# Reading a nanobody interface with a DUF2325 protein

A helical phenylalanine, followed directly by two acidic residues, marks this site on the target, a DUF2325 domain-containing protein. The site spans parts of two helices and the loops after them, and the binder is a nanobody. Every structure and every effect on binding described here comes from computation, not experiment.

The target sequence is: MNVLLLGRKGVVVEEARRRLGLSGVRLYGGSNIDDVRRVFDEAPIDHVVMGAGIDLPARLEIVREIFLRSDTTTVHLKDVASGPEGFLPFVRSVLAGLRGQALDALGASR

The starting nanobody is: DVQLVESGGGLVQPGGSLRLSCAASESISRNYRMAWYRQGPGEQRELVAVISYLGNTDYADSVKGRFTISRDNAKNMVYLLMSNLRPEDTAVYYCNRYKGEPWGQGTQVTVSS

A model of the two together, with the target as the first chain:
């Protein structure tokens, strides 16, 4: 599974890999549409997770570029309210859901 | 890194047929729309046909009804079946990801009158 992480200031991939501790996941990092183009040329990206710091015009351009290239790559946008420390927990939850993991660990009643 | 190998080109008479093949590694083709492009003498490279990973196709107006793009995802192959060839189809044909880089060597198709 190849995952691109996008943040306004970039993503330290080695730190993210260590903190996520996920097996079978290869992480890529970037901050802008040029990074998206470069990474998509290097590897078959399965999922993209974007932080809340990427503004709306840039986000729209990035999403359009991804879907022009792929009809199977998914794109996931983090909310602002969870703050910067919420990014890697969001990535973990997205990837768990994409792997079809049960939600019982989240307390199904809410 | 670039693992795009186009083949199947050659010399053919007008009205003839050719089938082009593109060997593109999984690292290049998985998830991605693949396309055939062509570049005639003194011309810019132009898009000919596109196929998505799920099999949705689109064609340039100049080749609709004559060319068929297909792919075999299990074999990481992309094909272009060209029928009813015309002299204006003479070009070097390139396979790539839609909007992708870099480019392979291409395969020459020559339709002689």
């Amino acid at each position: 599974m190849n995952v691109l992480l996008l943040g306004r200031k970039g993503v330290v991939v080695e730190e993210a890999r260590r903190r996520l501790g996920l097996s079978g996941v290869r992480l890529y990092g970037g901050s802008n549409i040029d990074d998206v183009r470069r990474v998509f040329d290097e590897a078959p990206i399965d999922h993209v997770v974007m932080g809340a710091g990427i503004d709306l015009p840039a986000r729209l351009e990035i999403v359009r570029e991804i879907f022009l290239r792929s009809d199977t790559t998914t794109v996931h946008l983090k909310d602002v309210a969870s703050g910067p420390e919420g990014f890697l927990p969001f990535v973990r939850s997205v990837l768990a859901g994409l792997r079809g993991q049960a939600l019982d660990a989240l307390g199904a009643s809410r | 890194d670039v693992q795009l190998v186009e083949s199947g080109g050659g010399l053919v008479q007008p009205g003839g047929s050719l089938r082009l093949s593109c060997a593109a590694s999984e690292s290049i083709s998985r998830n991605y729309r693949m396309a055939w492009y062509r570049q005639g003498p003194g011309e810019q490279r132009e898009l000919v046909a596109v196929i998505s990973y799920l099999g949705n196709t689109d064609y340039a107006d100049s080749v609709k009804g004559r060319f068929t793009i297909s792919r075999d995802n299990a074999k990481n192959m992309v094909y272009l079946l060209m029928s009813n060839l015309r002299p204006e189809d003479t070009a070097v044909y390139y396979c790539n990801r839609y909007k992708g880089e870099p480019w392979g060597q291409g395969t020459q198709v020559t339709v002689s009158s």

Numbering runs sequentially along each chain, without an antibody scheme. Each round mutates the nanobody and compares it with the parent sequence, the best design so far.

## Across the three CDRs

In CDR1, Tyr32 rests against the target's Phe40, Ala43, Pro44 and Ser70, and hydrogen-bonds to the backbone of Ala43 and Ile45. Does Tyr32→Phe improve, impair or maintain binding? It likely impairs it, so the parent stays. The ring lies against the target's Phe40, Pro44 and Arg69, but without a hydroxyl it loses the hydrogen bonds, which probably accounts for the decline.

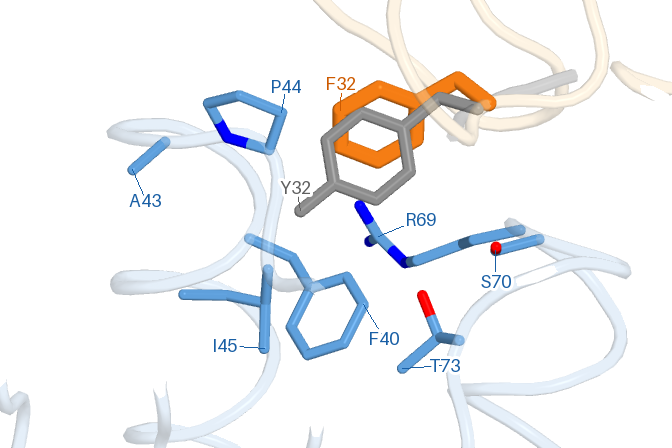
Tyr32→Phe near the target's Phe40, Ala43 and Ile45, with the old side chain gray, the new one orange and target residues blue. These views use one predicted model apiece and draw its polar contacts as dashes; the text follows the consensus of the predictions, so the two can differ.

Ser52, in CDR2, touches and hydrogen-bonds to the target's Asp71. What is the effect of Ser52→Gly? Positive, the prediction says, and the mutation joins the parent sequence. Glycine only grazes Asp71, so the contacts do not explain the gain.

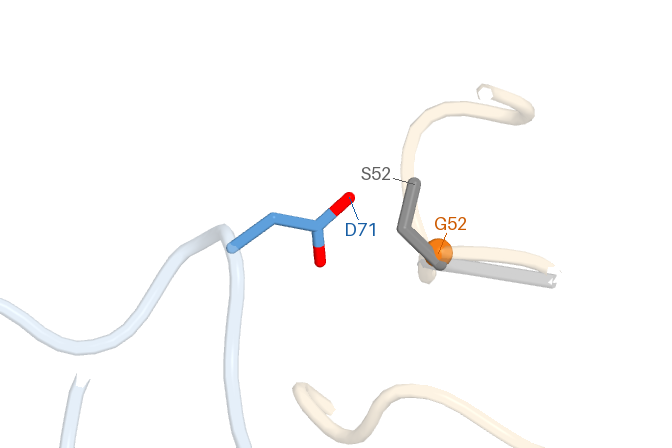
Ser52→Gly beside the target's Asp71.

Lys99, in CDR3, leans on the target's Leu68. What does Lys99→Val do to affinity? It is predicted to raise it, and valine is carried forward too. It meets both Leu68 and Arg69 of the target. A compact hydrophobic group plausibly suits the leucine, and it removes a positive charge near the arginine.

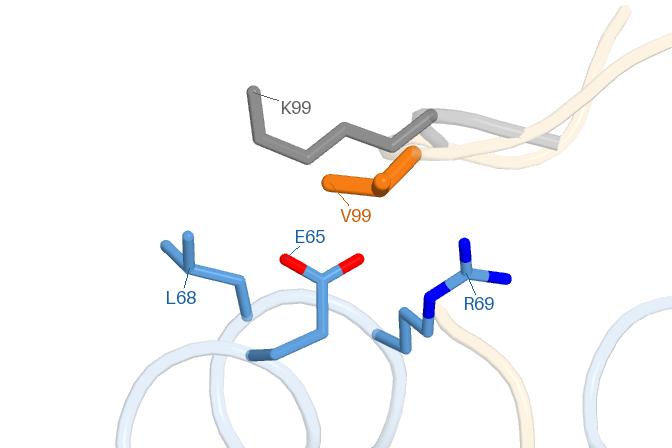
Lys99→Val with the target's Glu65, Leu68 and Arg69.

In this parent, Tyr32 bonds to the target's backbone at Phe40, Ala43 and Ile45. Leu54 lies against the target's Asp71 and Thr72, and Tyr98 against its Leu68. Do Tyr32→Asn, Leu54→Phe and Tyr98→His make the binder stickier? No, far less sticky in the model, and they are dropped. Phe54 keeps the leucine's contacts, while Asn32 and His98 hardly reach the target. Those losses may matter, though no single mutation can be blamed.

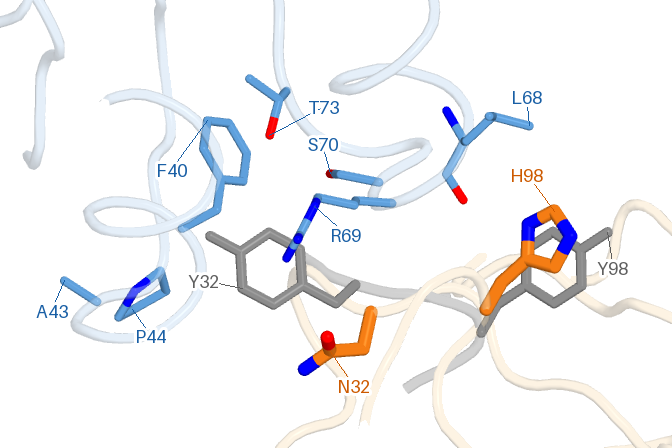
Tyr32→Asn and Tyr98→His near the target's Phe40, Leu68 and Arg69.

## CDR1 and its neighbors

Ser27 skims the target's Glu42, Ala43 and Pro44. Tyr53 touches the target's Thr72 and bonds through its backbone to Asp71, while Tyr32 sits as before. Do Ser27→Ala, Tyr32→Phe and Tyr53→Pro give a better or a worse binder? A much worse one is predicted, with no reliable placement on the target. Phe32 was already unfavorable alone, and proline, lacking a backbone NH, may disturb the bond to Asp71.

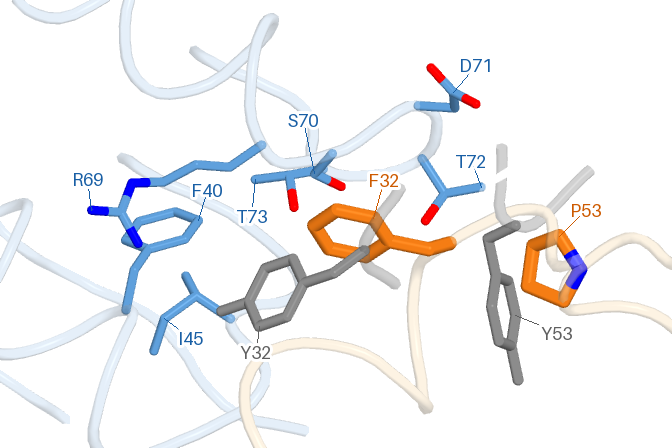
Tyr32→Phe and Tyr53→Pro near the target's Phe40, Asp71 and Thr72.

Arg30 forms a salt bridge with the target's Asp46, and Arg97 forms one with its Asp41. Tyr32 still holds the backbone around the target's Phe40. Would you expect Arg30→Tyr, Tyr32→Leu and Arg97→Asn to help or hinder binding? They likely hinder it severely, and the model cannot settle on a complex. Giving up both salt bridges and the hydroxyl together may be too much.

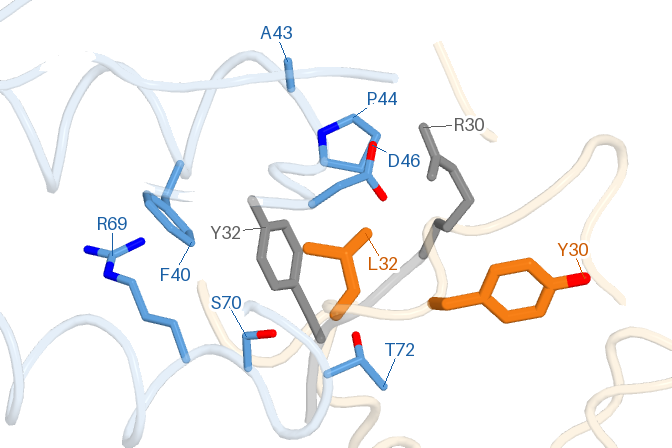
Tyr32→Leu and Arg30→Tyr near the target's Phe40, Pro44 and Asp46.

Arg33 hydrogen-bonds to the backbone of the target's Leu68 and pairs backbone to backbone with its Arg69. Tyr32 and Tyr53 retain their contacts near the target's Phe40 and Asp71. What is the effect of Tyr32→Gly, Arg33→Ser and Tyr53→His? The computed effect is strongly negative, again without a trustworthy pose. Shrinking adjacent large residues probably strips CDR1 of much of its grip, though the mutations' shares are unknown.

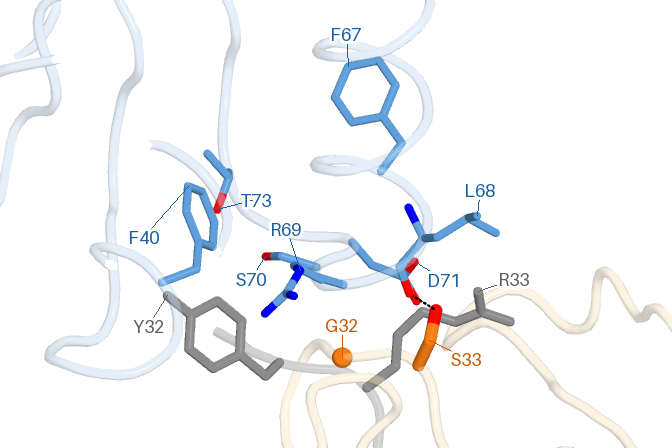
Tyr32→Gly and Arg33→Ser near the target's Phe40, Leu68 and Arg69.

Besides pairing with the target's Asp46, Arg30 lies along its Pro44. What does Arg30→Leu alone do to affinity? It sharply reduces the predicted affinity, so the parent stands. Leucine finds no lasting contact, and the binder's Asn31 loses its hydrogen bonds to the target's Ile45, Asp46 and Ser70. The salt bridge appears to position the neighboring residue as well.

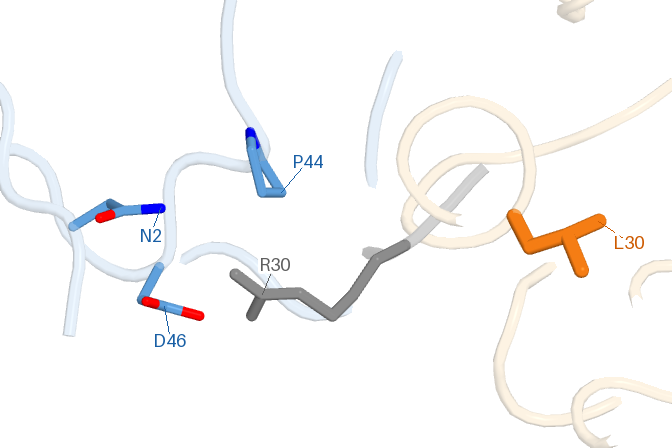
Arg30→Leu with the target's Pro44 and Asp46.

Met34 has no consistent contact with the target, whereas Tyr32 sits by the target's Phe40 and Leu54 by its Asp71 and Thr72. Do Tyr32→Asn, Met34→Val and Leu54→Arg make the binder stickier? No, it is modelled as less sticky, and the set is discarded. Asn32 bonds to the target's Arg69, Arg54 adds a bond to the backbone of Asp71, and Val34 stays out of contact. The binder's Asn31, however, loses its bonds to the target's Asp46, Ser70 and Thr72, perhaps offsetting the additions.

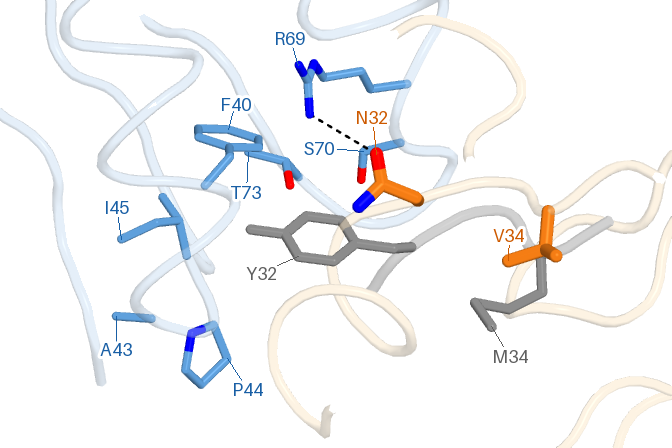
Tyr32→Asn and Met34→Val, shown with the target's Phe40, Arg69 and Ser70.

Gly52 only brushes the target's Asp71, Val99 meets its Leu68 and Arg69, and Tyr32 remains against its Phe40. Is the binder better or worse with Tyr32→Ser, Gly52→Leu and Val99→Ile? Far worse, by prediction, so none is kept. Leu52 reaches Asp71 and Ile99 preserves the valine's contacts, but Ser32 makes only a glancing contact with Arg69. The missing tyrosine is a reasonable suspect, as is a hydrophobic leucine beside an acid.

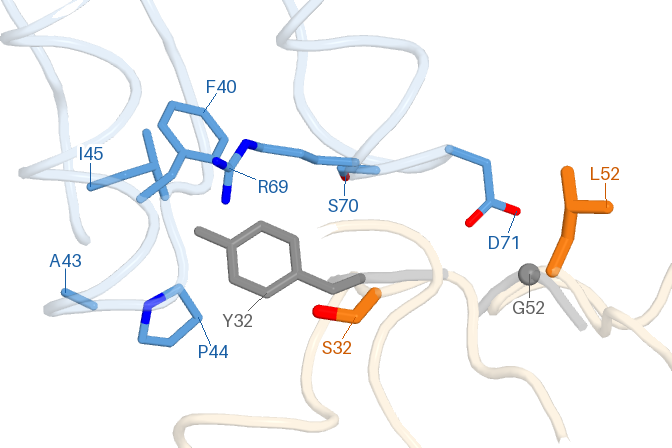
Tyr32→Ser and Gly52→Leu near the target's Phe40, Arg69 and Asp71.

## CDR2 at the Asp71 loop

Tyr53 rests on the target's Thr72, with its backbone bonded to Asp71. Does Tyr53→Asp improve, impair or maintain binding? It likely impairs it badly, and the parent is unchanged. No dependable pose emerges. Losing the ring may cost the Thr72 contact, and the new negative charge could also repel Asp71.

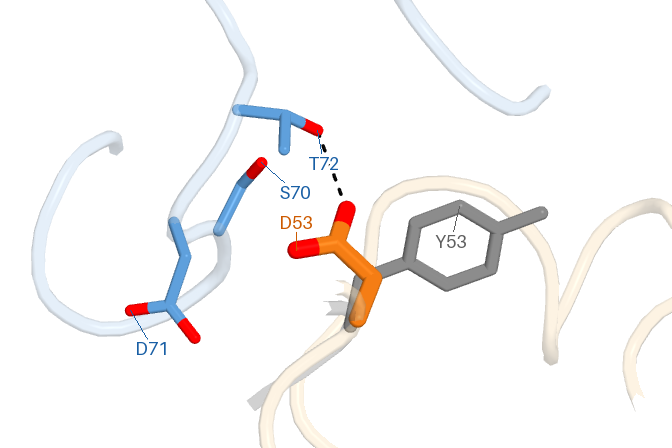
Tyr53→Asp with the target's Ser70, Asp71 and Thr72.

Next door, Leu54 touches the target's Asp71 and Thr72 and also makes a backbone bond to Asp71. What is the effect of Leu54→Ile? It is predicted to be neutral, so leucine stays. Isoleucine gives up the close fit but keeps the backbone bond, while the binder's Arg33 gains contacts with the target's Phe67 and Asp71. The exact side-chain shape at 54 seems to matter little here.

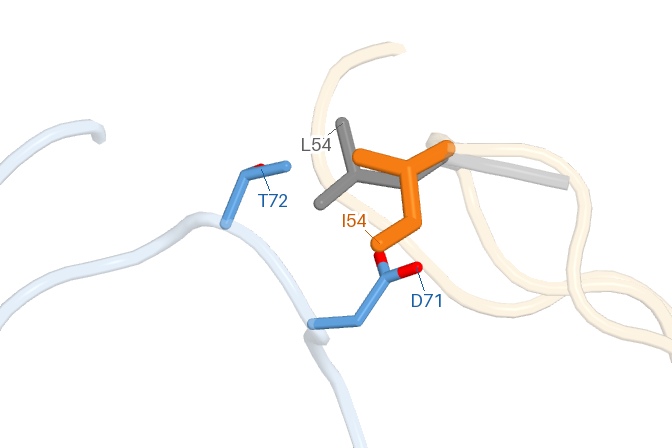
Leu54→Ile beside the target's Asp71 and Thr72.

## Around Phe40, Pro44 and Leu68 of the target

Arg30 still spans the target's Pro44 and Asp46. What does Arg30→Ile do to affinity? The model expects a steep fall, and arginine is retained. Like leucine, isoleucine makes no stable contact, and the binder's Asn31 sheds the same hydrogen bonds. The agreement suggests that this position needs charge or reach, which a short hydrophobic group cannot supply.

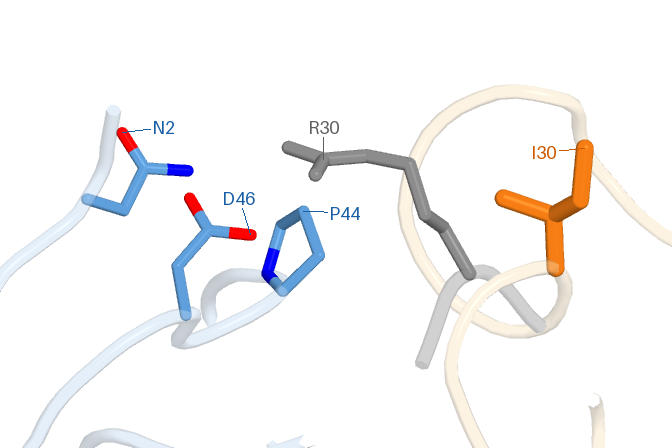
Arg30→Ile with the target's Pro44 and Asp46.

Tyr32 fits among the target's Phe40, Pro44, Arg69 and Ser70, donating and accepting hydrogen bonds with nearby backbone. Does Tyr32→Trp make the binder stickier? No, the prediction is far less sticky, and it is rejected. Tryptophan merely skims the target's Phe40, Asp41 and Arg69, and the backbone bonds vanish. Its larger ring probably cannot fit where tyrosine does.

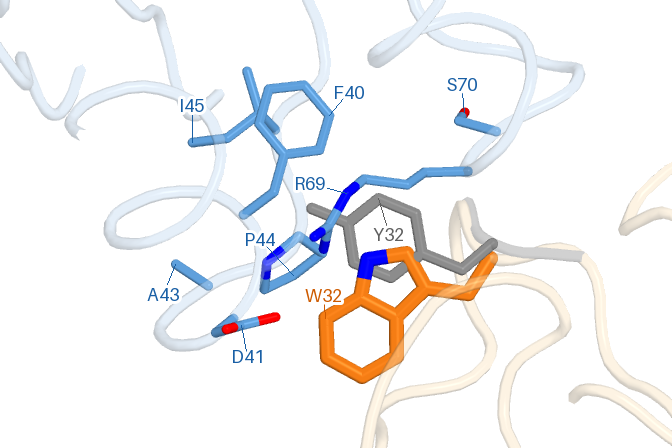
Tyr32→Trp near the target's Phe40, Asp41 and Arg69.

Ser27 lightly touches the target's Glu42, Ala43 and Pro44, and Gly52 its Asp71. Tyr32 bonds to the target's backbone at Phe40, Ala43 and Ile45. Do Ser27→Thr, Tyr32→Asn and Gly52→Ser yield a better or a worse binder? A better one is predicted, and it becomes the parent sequence.

Thr27 now nestles against the target from Asp41 to Pro44, Asn32 bonds to its Arg69, and the restored Ser52 bonds to its Asp71. The binder's Asn31 lets go of the target's Asp46, Ser70 and Thr72 and takes over the tyrosine's bonds to Phe40 and Ala43. This handover may explain why Asn32 is accommodated here after appearing in weaker designs, but no mutation earns the credit alone.

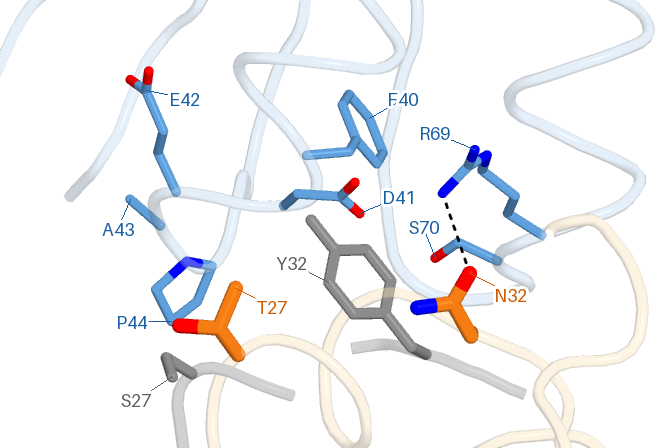
Tyr32→Asn and Ser27→Thr with the target's Phe40 through Pro44 and Arg69.

Asn31 now bonds to the backbone of the target's Phe40, Ala43 and Ile45, and lies against Phe40 and Pro44. Does Asn31→Leu improve, impair or maintain binding? It likely impairs it greatly, so asparagine stays. Leucine shifts toward the target's Asp46 and Ser70, and the binder's Asn32 loses Arg69. Although similar in size, leucine has no amide, which the target's backbone here apparently needs as a partner.

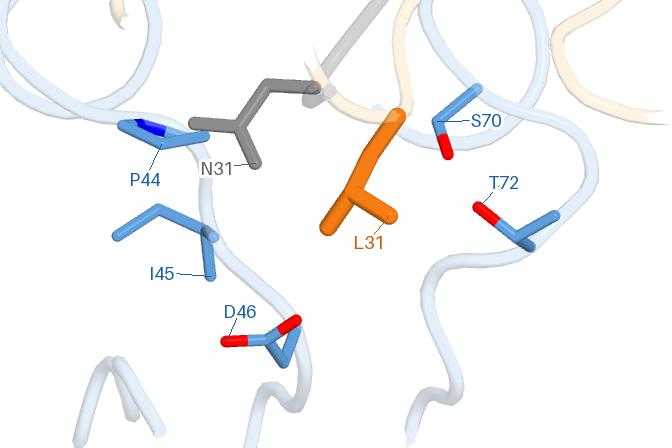
Asn31→Leu near the target's Pro44, Asp46 and Ser70, with the old binder overlaid on the new pose.

Tyr98, in CDR3, makes only slight contact with the target's Leu68 in this parent. What is the effect of Tyr98→Leu? Strongly negative in the calculation, and it is not adopted. Leucine touches Leu68 just as faintly, so the local contacts do not explain the drop. Farther away, the binder's Thr27 loses the target's Asp41 and Ala43, and Asn31 loses its bond to Phe40, suggesting that the tyrosine supports the pose indirectly.

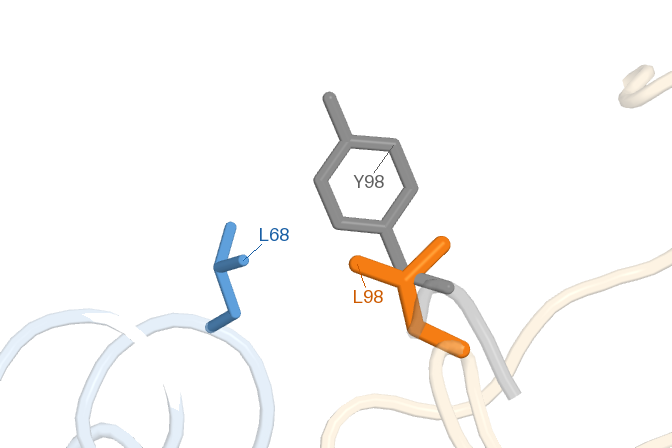
Tyr98→Leu beside the target's Leu68.

## The interface as a whole

The best design carries Ser27→Thr, Tyr32→Asn and Lys99→Val, with position 52 back at serine. Its predicted binding is far better than that of the starting nanobody, and its interface is modelled with confidence.

Its sequence is: DVQLVESGGGLVQPGGSLRLSCAASETISRNNRMAWYRQGPGEQRELVAVISYLGNTDYADSVKGRFTISRDNAKNMVYLLMSNLRPEDTAVYYCNRYVGEPWGQGTQVTVSS

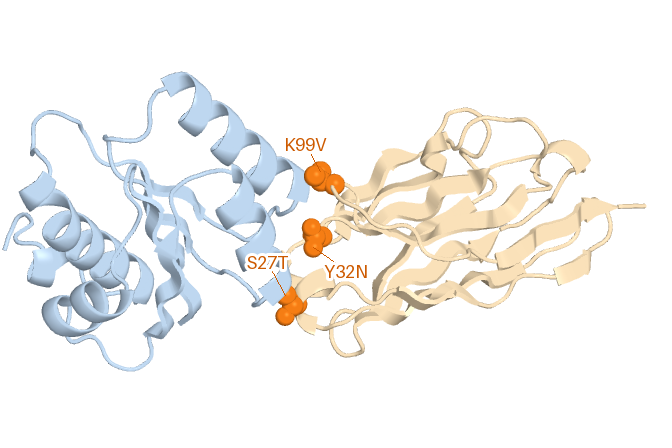
The final complex, with the target pale blue, the binder pale orange and side chains that differ from the start as orange spheres.

The predictions favor a binder that offers a hydrogen-bonding side chain to the target's backbone at Phe40, Ala43 and Ile45. Either Tyr32 or, in the rearranged CDR1 alongside Thr27 and Asn32, Asn31 can provide it. They also favor Arg30 opposite the target's Asp46, a compact hydrophobic residue at 99 against its Leu68, and tyrosines at 53 and 98. Arg33 holds the target's backbone from Phe67 to Arg69 and Arg97 pairs with its Asp41, though neither is tested alone. Serine or glycine can serve at 52, and leucine or isoleucine at 54.

The same predictions advise against aliphatic replacements for Arg30 or Asn31, phenylalanine or tryptophan at 32, an acid at 53 beside the target's Asp71, and leucine at 98, however little the tyrosine there seems to touch.